The target is an ATP-binding cassette domain-containing protein from Streptomyces.

Target sequence: MAVRTTGVPVLAADGATVAVGGTTLLAPTTFAVAPGGFWCVTGGNGSGKTTLLRAFLGSRSLTGGSCSIGGEPADMARPSHRRVLASLVEPVPIARDMTLREQVSLVAASWYGNTSDTAGRAEGIIERLGLSPFVERFPHQVSSGQLQLFSLALTFVRPARAALLDEPERHLDDHRVGLVAGLIAERAEQGTAFLVATHEAALVEACDGRVELG

Starting minibinder sequence: ITEEQFDRVVADMYEFNEQVEAIIRKRYPGVLREDDIDEHVEFIIRVMMKKLVERMHAYDPNPDPGDFRGRIDELAEEFKRRLKKLFRALR

This is the structural model for those sequences.
Amino acid sequence: MAVRTTGVPVLAADGATVAVGGTTLLAPTTFAVAPGGFWCVTGGNGSGKTTLLRAFLGSRSLTGGSCSIGGEPADMARPSHRRVLASLVEPVPIARDMTLREQVSLVAASWYGNTSDTAGRAEGIIERLGLSPFVERFPHQVSSGQLQLFSLALTFVRPARAALLDEPERHLDDHRVGLVAGLIAERAEQGTAFLVATHEAALVEACDGRVELG
Amino acid sequence: ITEEQFDRVVADMYEFNEQVEAIIRKRYPGVLREDDIDEHVEFIIRVMMKKLVERMHAYDPNPDPGDFRGRIDELAEEFKRRLKKLFRALR
Repeated sequence: MAVRTTGVPVLAADGATVAVGGTTLLAPTTFAVAPGGFWCVTGGNGSGKTTLLRAFLGSRSLTGGSCSIGGEPADMARPSHRRVLASLVEPVPIARDMTLREQVSLVAASWYGNTSDTAGRAEGIIERLGLSPFVERFPHQVSSGQLQLFSLALTFVRPARAALLDEPERHLDDHRVGLVAGLIAERAEQGTAFLVATHEAALVEACDGRVELG
Repeated sequence: ITEEQFDRVVADMYEFNEQVEAIIRKRYPGVLREDDIDEHVEFIIRVMMKKLVERMHAYDPNPDPGDFRGRIDELAEEFKRRLKKLFRALR
């Protein structure tokens, strides 16, 4: 595995390990993702892909090693780390009683303020992910694939220097996986670091580096 | 719209507020300055009051404009208070 070390990595793990009750959930894992790096986490089900992402978020405690964000130990209680890191990792709350447009707009405004530029950002990600025909629907009125794209819209509409995506291809056909892969590549070109847990060959082939688990 | 129907709308709005707060906790962990919190909360309250009106219209498409105005204003102030507390806690 080649480690890219141009400047301070946005995401890094050094021997990151999780064990619970004698069961290893994540074997010691080491890697670094530079700004703009698109890295995939691969491995079979139960190999620790989701566990690794949760370790960065603090929803799963490390039993060994470290995870870092911007060169500092990962700690989502710190506003500076919450500002850096976006995630599509369960739980992913949605408001069932807001339309898709209303929710994307709410998230955009929470980060950028309530301006015309903010509205443009919300509409842009909606269009980019093919959600425009469905924006006035509620979450229960869309397919599981459309709901997955909606969750991605909520994740991508905010600013981030890094994003953790847990199986973003879930429920998507090949065309929609292509939309997601294109958006990831575009944001990586703009400097966002990605760590993507995936089984999807199209995403694995597009990535710059890999973390093979199990 | 009857008072019983409006009471149901109020209950629905409390559930809606919980959904909004869950989104904020996941997606917006603490970046607004104190002065910006009030403005953002006012924005959210306008969205919520639009939803309240829509739910009232589900019972009565032609409501008297003044129906329940005082109770609506009280609800808006309570949700404003809750959201400000949440944003400040995340700050």

Nothing here was measured experimentally: the structures and binding outcomes are all computational predictions.

## Trial 1: p.Gln19Asn

Problem: Does p.Gln19Asn, in helix 1, make this binder stickier to the target?

Solution: No, it is predicted to be less sticky. Binder Gln19 rests against target Ala95 and hydrogen-bonds to target Asp97 and the Arg96 and Asp97 backbones. The variant cannot be placed reliably, so its contacts are unknown, but the shorter amide may not reach these partners. The starting design remains the baseline.

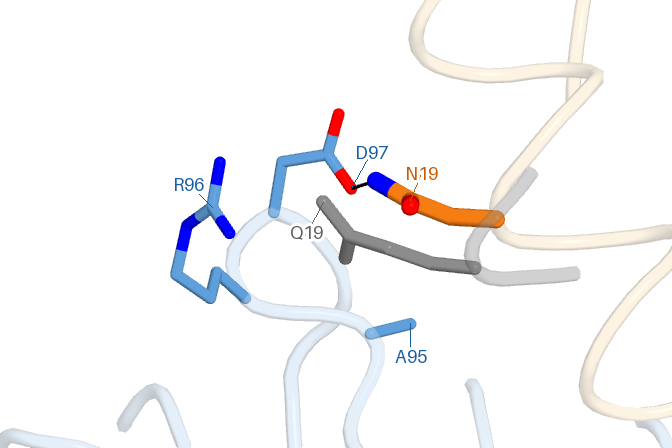
The p.Gln19Asn substitution, with the old side chain gray, the new one orange, and target Ala95, Arg96 and Asp97 blue. Dashes in these pictures mark polar contacts in a single prediction; the text follows the consensus of the predictions, so the two can differ.

## Trial 2: p.Arg55His

Problem: What would you expect p.Arg55His, in helix 2, to do to binding strength?

Solution: Probably weaken it, according to the prediction. Binder Arg55 forms a salt bridge with target Asp97, whereas histidine, shorter and mostly uncharged, makes no lasting contact. The lost charge pair is the likely cause, and arginine stays.

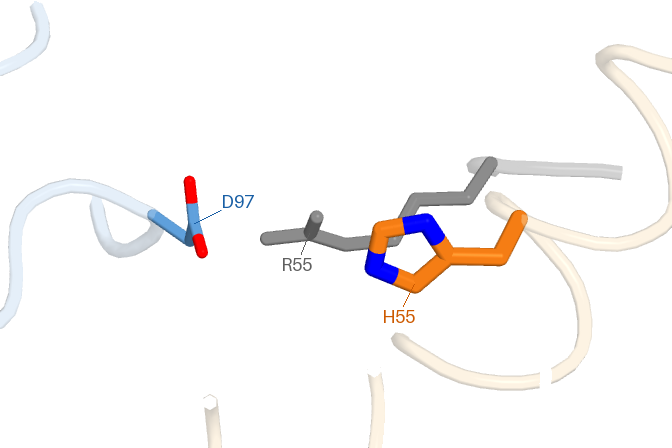
The p.Arg55His substitution beside target Asp97.

## Trial 3: p.Arg91Gln

Problem: Does p.Arg91Gln, at the C-terminus, help the binder stick better?

Solution: No, predicted binding worsens. Binder Arg91 only grazes target Pro79 and Arg82, and glutamine grazes just the former. Elsewhere, binder Ile23 loses some packing and His40 rearranges its hydrogen bonds, but the contacts offer no clear explanation. The baseline stands.

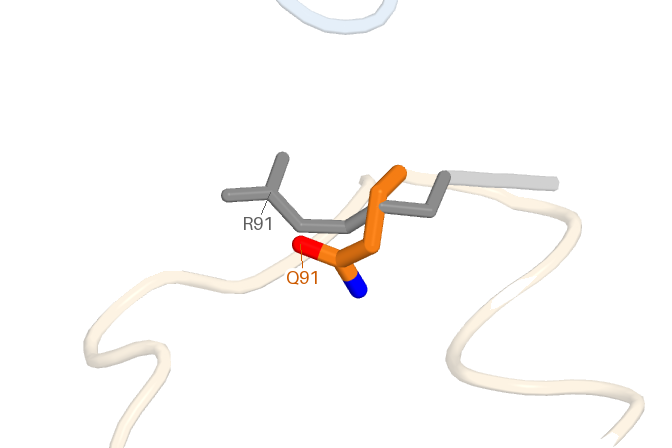
The p.Arg91Gln substitution, with no target residue near enough to show.

## Trial 4: p.Pro29Gly

Problem: Is the binder stickier with p.Pro29Gly, in the loop after helix 1?

Solution: Yes, it is predicted to be far stickier. Binder Pro29 lies against target Arg82 and Trp111, while glycine instead makes a backbone hydrogen bond to target Arg83. Binder Ala22 and Ile23 gain packing against target Pro93, and binder Arg27 bonds to the target Ser87 backbone, although binder Gln19 loses its bonds to target Asp97. Glycine's flexibility may let the loop and helix settle more comfortably. This variant becomes the baseline.

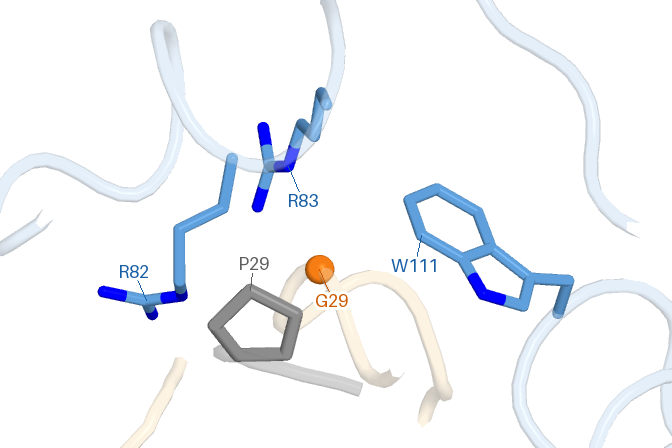
The p.Pro29Gly substitution with target Arg82, Arg83 and Trp111.

## Trial 5: p.Glu39Leu

Problem: What, if anything, should p.Glu39Leu, in helix 2, do to binding?

Solution: Probably nothing, as predicted binding is about the same. Binder Glu39 sits against target Asn114, which leucine only brushes, suggesting that this contact matters little. The substitution is not kept.

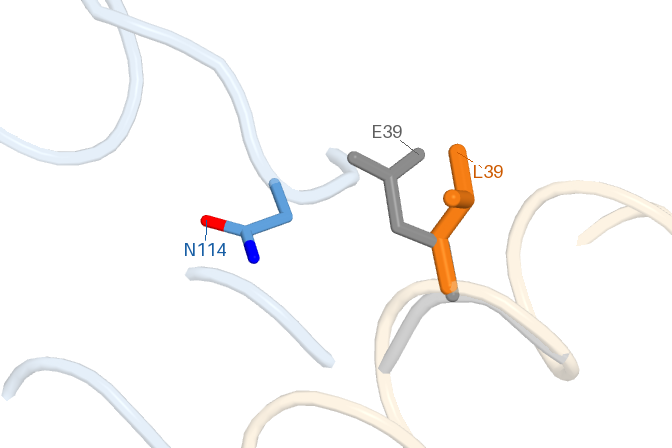
The p.Glu39Leu substitution near target Asn114.

## Trial 6: p.His40Leu

Problem: In your view, does p.His40Leu, in helix 2, improve binding?

Solution: No, predicted binding is far worse. Binder His40 nestles against target Leu106, Ala109 and Ser110 and hydrogen-bonds to the Leu106 backbone. Leucine's side chain cannot make that bond, which may contribute, though the variant's placement is too uncertain to reveal its contacts. Histidine stays.

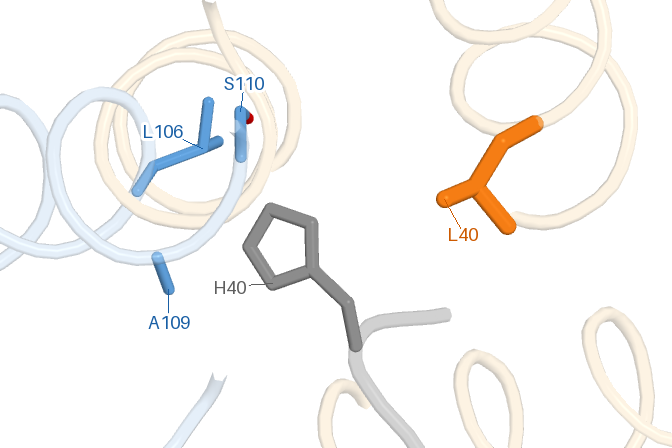
The p.His40Leu variant overlaid on the baseline's pose, with target Leu106, Ala109 and Ser110.

## Trial 7: p.His40Ala

Problem: Does p.His40Ala make the binder stickier?

Solution: No, it is computed to be less sticky. Alanine gives up histidine's hydrogen bond and packing, and merely skims target Ala109. It is probably too small for the site, and new packing elsewhere, including binder Phe43 against target Ser105, apparently cannot compensate. The baseline is unchanged.

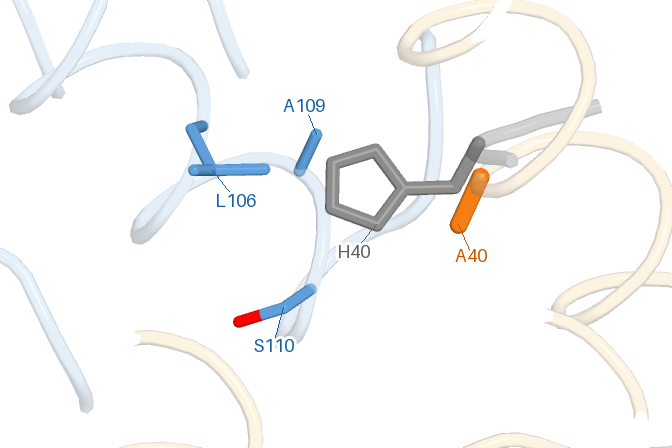
The p.His40Ala substitution facing target Leu106, Ala109 and Ser110.

## Trial 8: p.His40Phe

Problem: How would you expect p.His40Phe to affect binding strength?

Solution: It is expected to weaken binding. Phenylalanine preserves the packing against target Leu106, Ala109 and Ser110 but loses the backbone hydrogen bond. An aromatic ring alone seems insufficient, so histidine is retained.

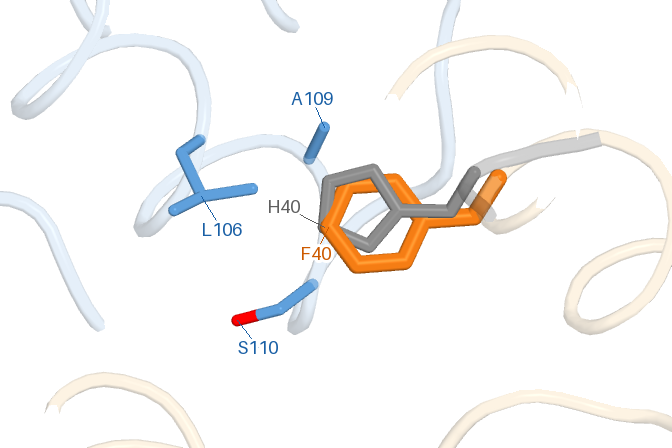
The p.His40Phe substitution alongside target Leu106, Ala109 and Ser110.

## Trial 9: p.His40Gln

Problem: Does the binder stick better with p.His40Gln?

Solution: No, predicted binding stays roughly where it was. Glutamine keeps the bond to the target Leu106 backbone, though its packing narrows to target Ala109. A hydrogen-bond donor of about histidine's size appears sufficient. The baseline keeps His40.

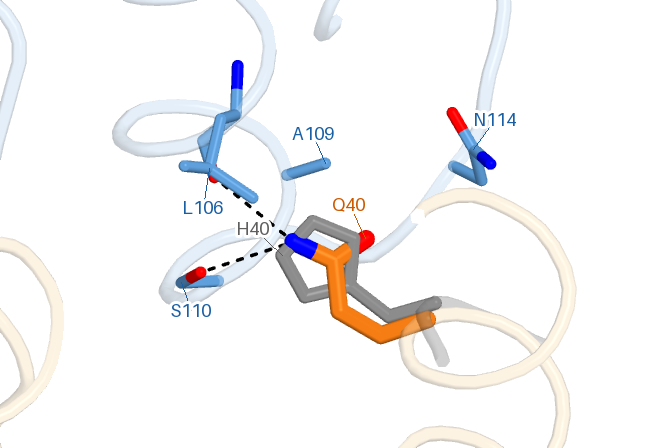
The p.His40Gln substitution among target Leu106, Ala109, Ser110 and Asn114.

## Trial 10: p.Ala22Asp

Problem: Does p.Ala22Asp, in helix 1, give a stickier binder?

Solution: No, the modelled binder is far less sticky. Binder Ala22 fits against target Pro93, which aspartate scarcely touches. Binder Ile23 also loses target Ile94 and Ala95, and binder Lys26 loses its bond to target Ser87. Despite some new contacts, a charge beside this nonpolar patch probably unsettles the helix. Alanine stays.

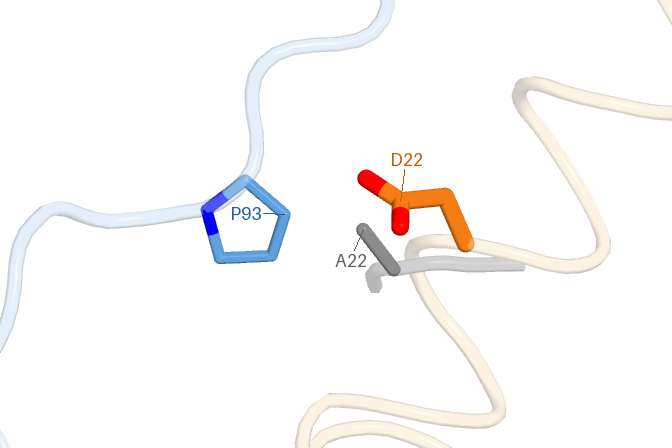
The p.Ala22Asp substitution next to target Pro93.

## Trial 11: p.Leu32Thr

Problem: What should p.Leu32Thr, in the loop after helix 1, do to binding?

Solution: The prediction is a large weakening. Binder Leu32 leans on target Ser110, whereas threonine finds no stable partner. Binder Lys26 and Arg27 also lose their hydrogen bonds to target Ser87. The longer, nonpolar leucine may brace the loop and adjoining helix, and it remains in the baseline.

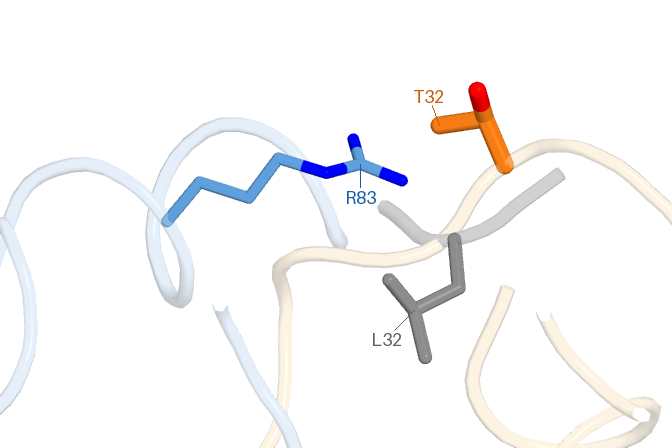
The p.Leu32Thr substitution near target Arg83, with the old binder overlaid on the new pose.

## Trial 12: p.Lys51Arg

Problem: Would you say p.Lys51Arg, in helix 2, makes the binder stick better?

Solution: Yes, it improves predicted binding. Binder Lys51 hydrogen-bonds to the target Asp97 backbone. Arginine keeps that bond and adds a salt bridge with target Glu102 and packing against target Phe138, probably because its broad, flat guanidinium group can engage several partners at once. It joins Gly29 in the baseline.

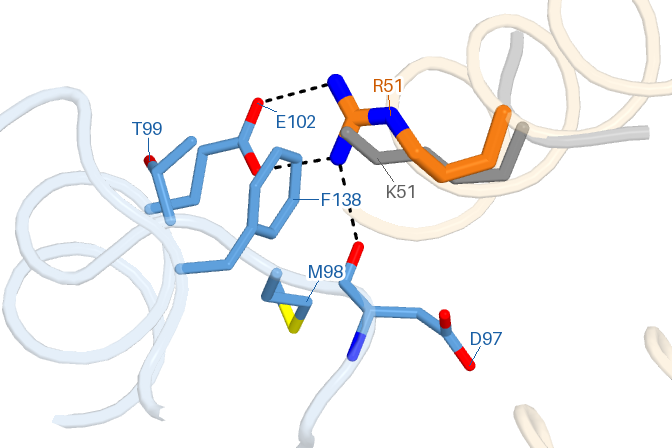
The p.Lys51Arg substitution with target Asp97, Met98, Thr99, Glu102 and Phe138.

## Trial 13: p.Leu90Glu

Problem: Does p.Leu90Glu, in helix 3, make the binder stickier?

Solution: No, it is predicted to be about equally sticky. Both residues hydrogen-bond through their backbone to target Arg82, and glutamate exchanges leucine's packing there for a salt bridge. The trade seems to come out even, and leucine stays.

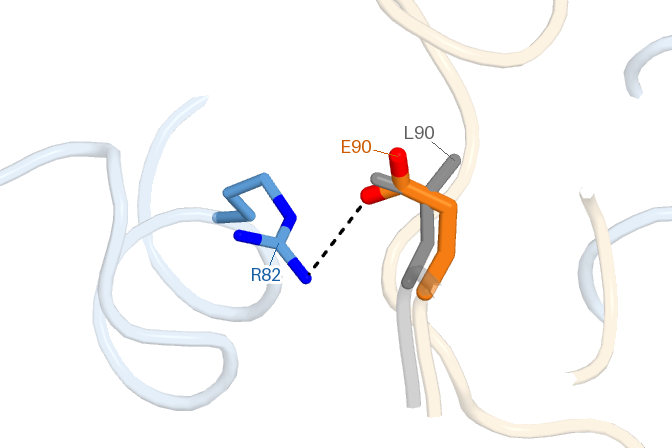
The p.Leu90Glu substitution beside target Arg82.

## Trial 14: p.Glu39Asn

Problem: What effect, if any, would you expect p.Glu39Asn to have on binding?

Solution: Probably none, going by the prediction. In this baseline, binder Glu39 meets target Asn114 through packing and a backbone hydrogen bond. Asparagine makes only glancing contact, again suggesting that this pairing contributes little. The baseline stands.

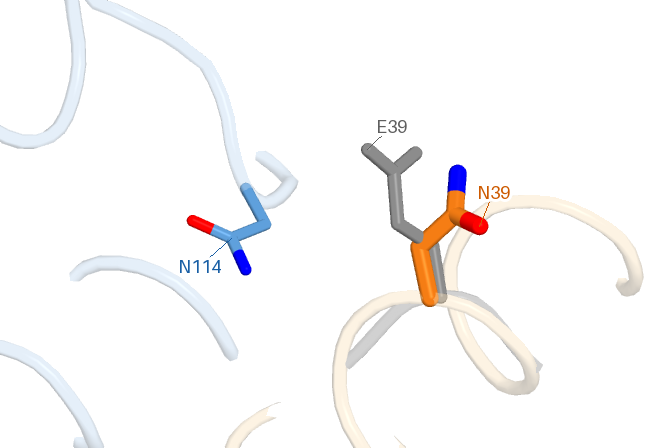
The p.Glu39Asn substitution near target Asn114.

## Trial 15: p.His40Tyr

Problem: Does p.His40Tyr help the binder hold the target?

Solution: No, it makes predicted binding worse. Tyrosine retains the packing and the bond to the target Leu106 backbone, but lacks the bonds histidine now makes to target Ser110. Binder Ile44 also loses contact with target Leu106. Since glutamine is tolerated without bonding to target Ser110, excess bulk is a plausible cause. Histidine stays.

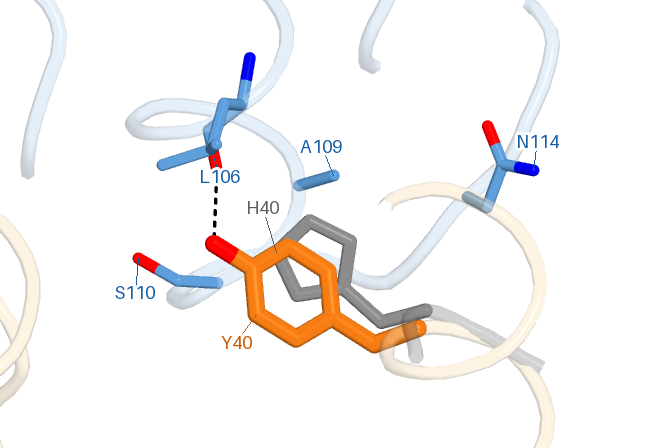
The p.His40Tyr substitution among target Leu106, Ala109, Ser110 and Asn114.

## Trial 16: p.Phe43Trp

Problem: Is the binder stickier with p.Phe43Trp, in helix 2?

Solution: Yes, it is predicted to be stickier. Binder Phe43 contacts only target Leu106, while tryptophan also reaches target Met98, Glu102 and Ser105. Binder Phe16 and Ile23 gain packing too. The larger ring probably covers this surface more fully, and the substitution is kept.

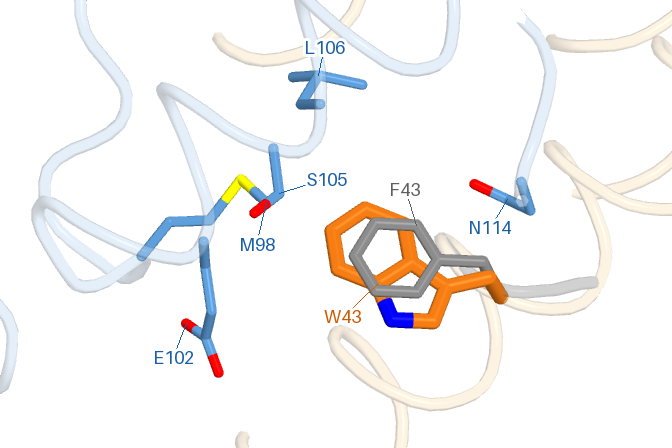
The p.Phe43Trp substitution with target Met98, Glu102, Ser105, Leu106 and Asn114.

## The resulting design

The best design combines p.Pro29Gly, p.Lys51Arg and p.Phe43Trp. It is predicted to bind far better than the start, and its interface is modelled with confidence.

Final sequence: ITEEQFDRVVADMYEFNEQVEAIIRKRYGGVLREDDIDEHVEWIIRVMMKRLVERMHAYDPNPDPGDFRGRIDELAEEFKRRLKKLFRALR

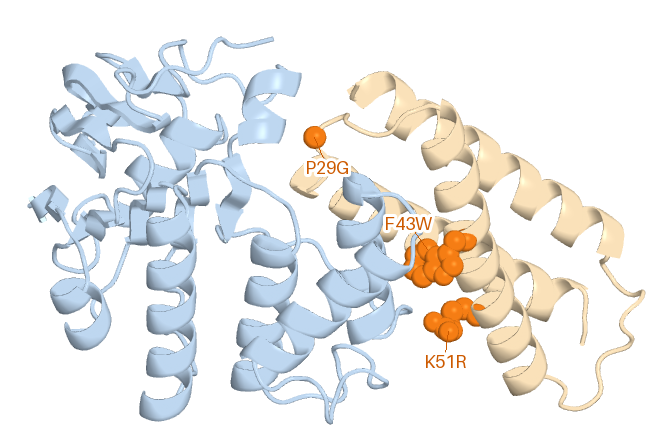
The final complex, with the target pale blue, the binder pale orange and the side chains that differ from the start as orange spheres.

## What this target wants

On binder helix 1, the predictions favor a long amide at position 19 to reach the target Arg96 backbone, and a small nonpolar residue at 22 against target Pro93. Binder Phe16, Ile23, Lys26 and Arg27 add packing and hydrogen bonds, though no trial varies them. In the following loop, the preference is for flexible Gly29 and hydrophobic Leu32.

On binder helix 2, the predictions favor a medium-sized donor at 40, histidine or glutamine, for the target Leu106 backbone. They also favor a broad aromatic ring at 43, and arginines at 51 and 55 to pair with target Glu102 and Asp97 respectively.

Binder positions 39 and 90 tolerate the substitutions tried, while 91 prefers arginine to glutamine for unclear reasons. The predictions argue against shortening 19 or 55, an acidic residue at 22, proline at 29, threonine at 32, and a tiny, nonpolar or oversized side chain at 40.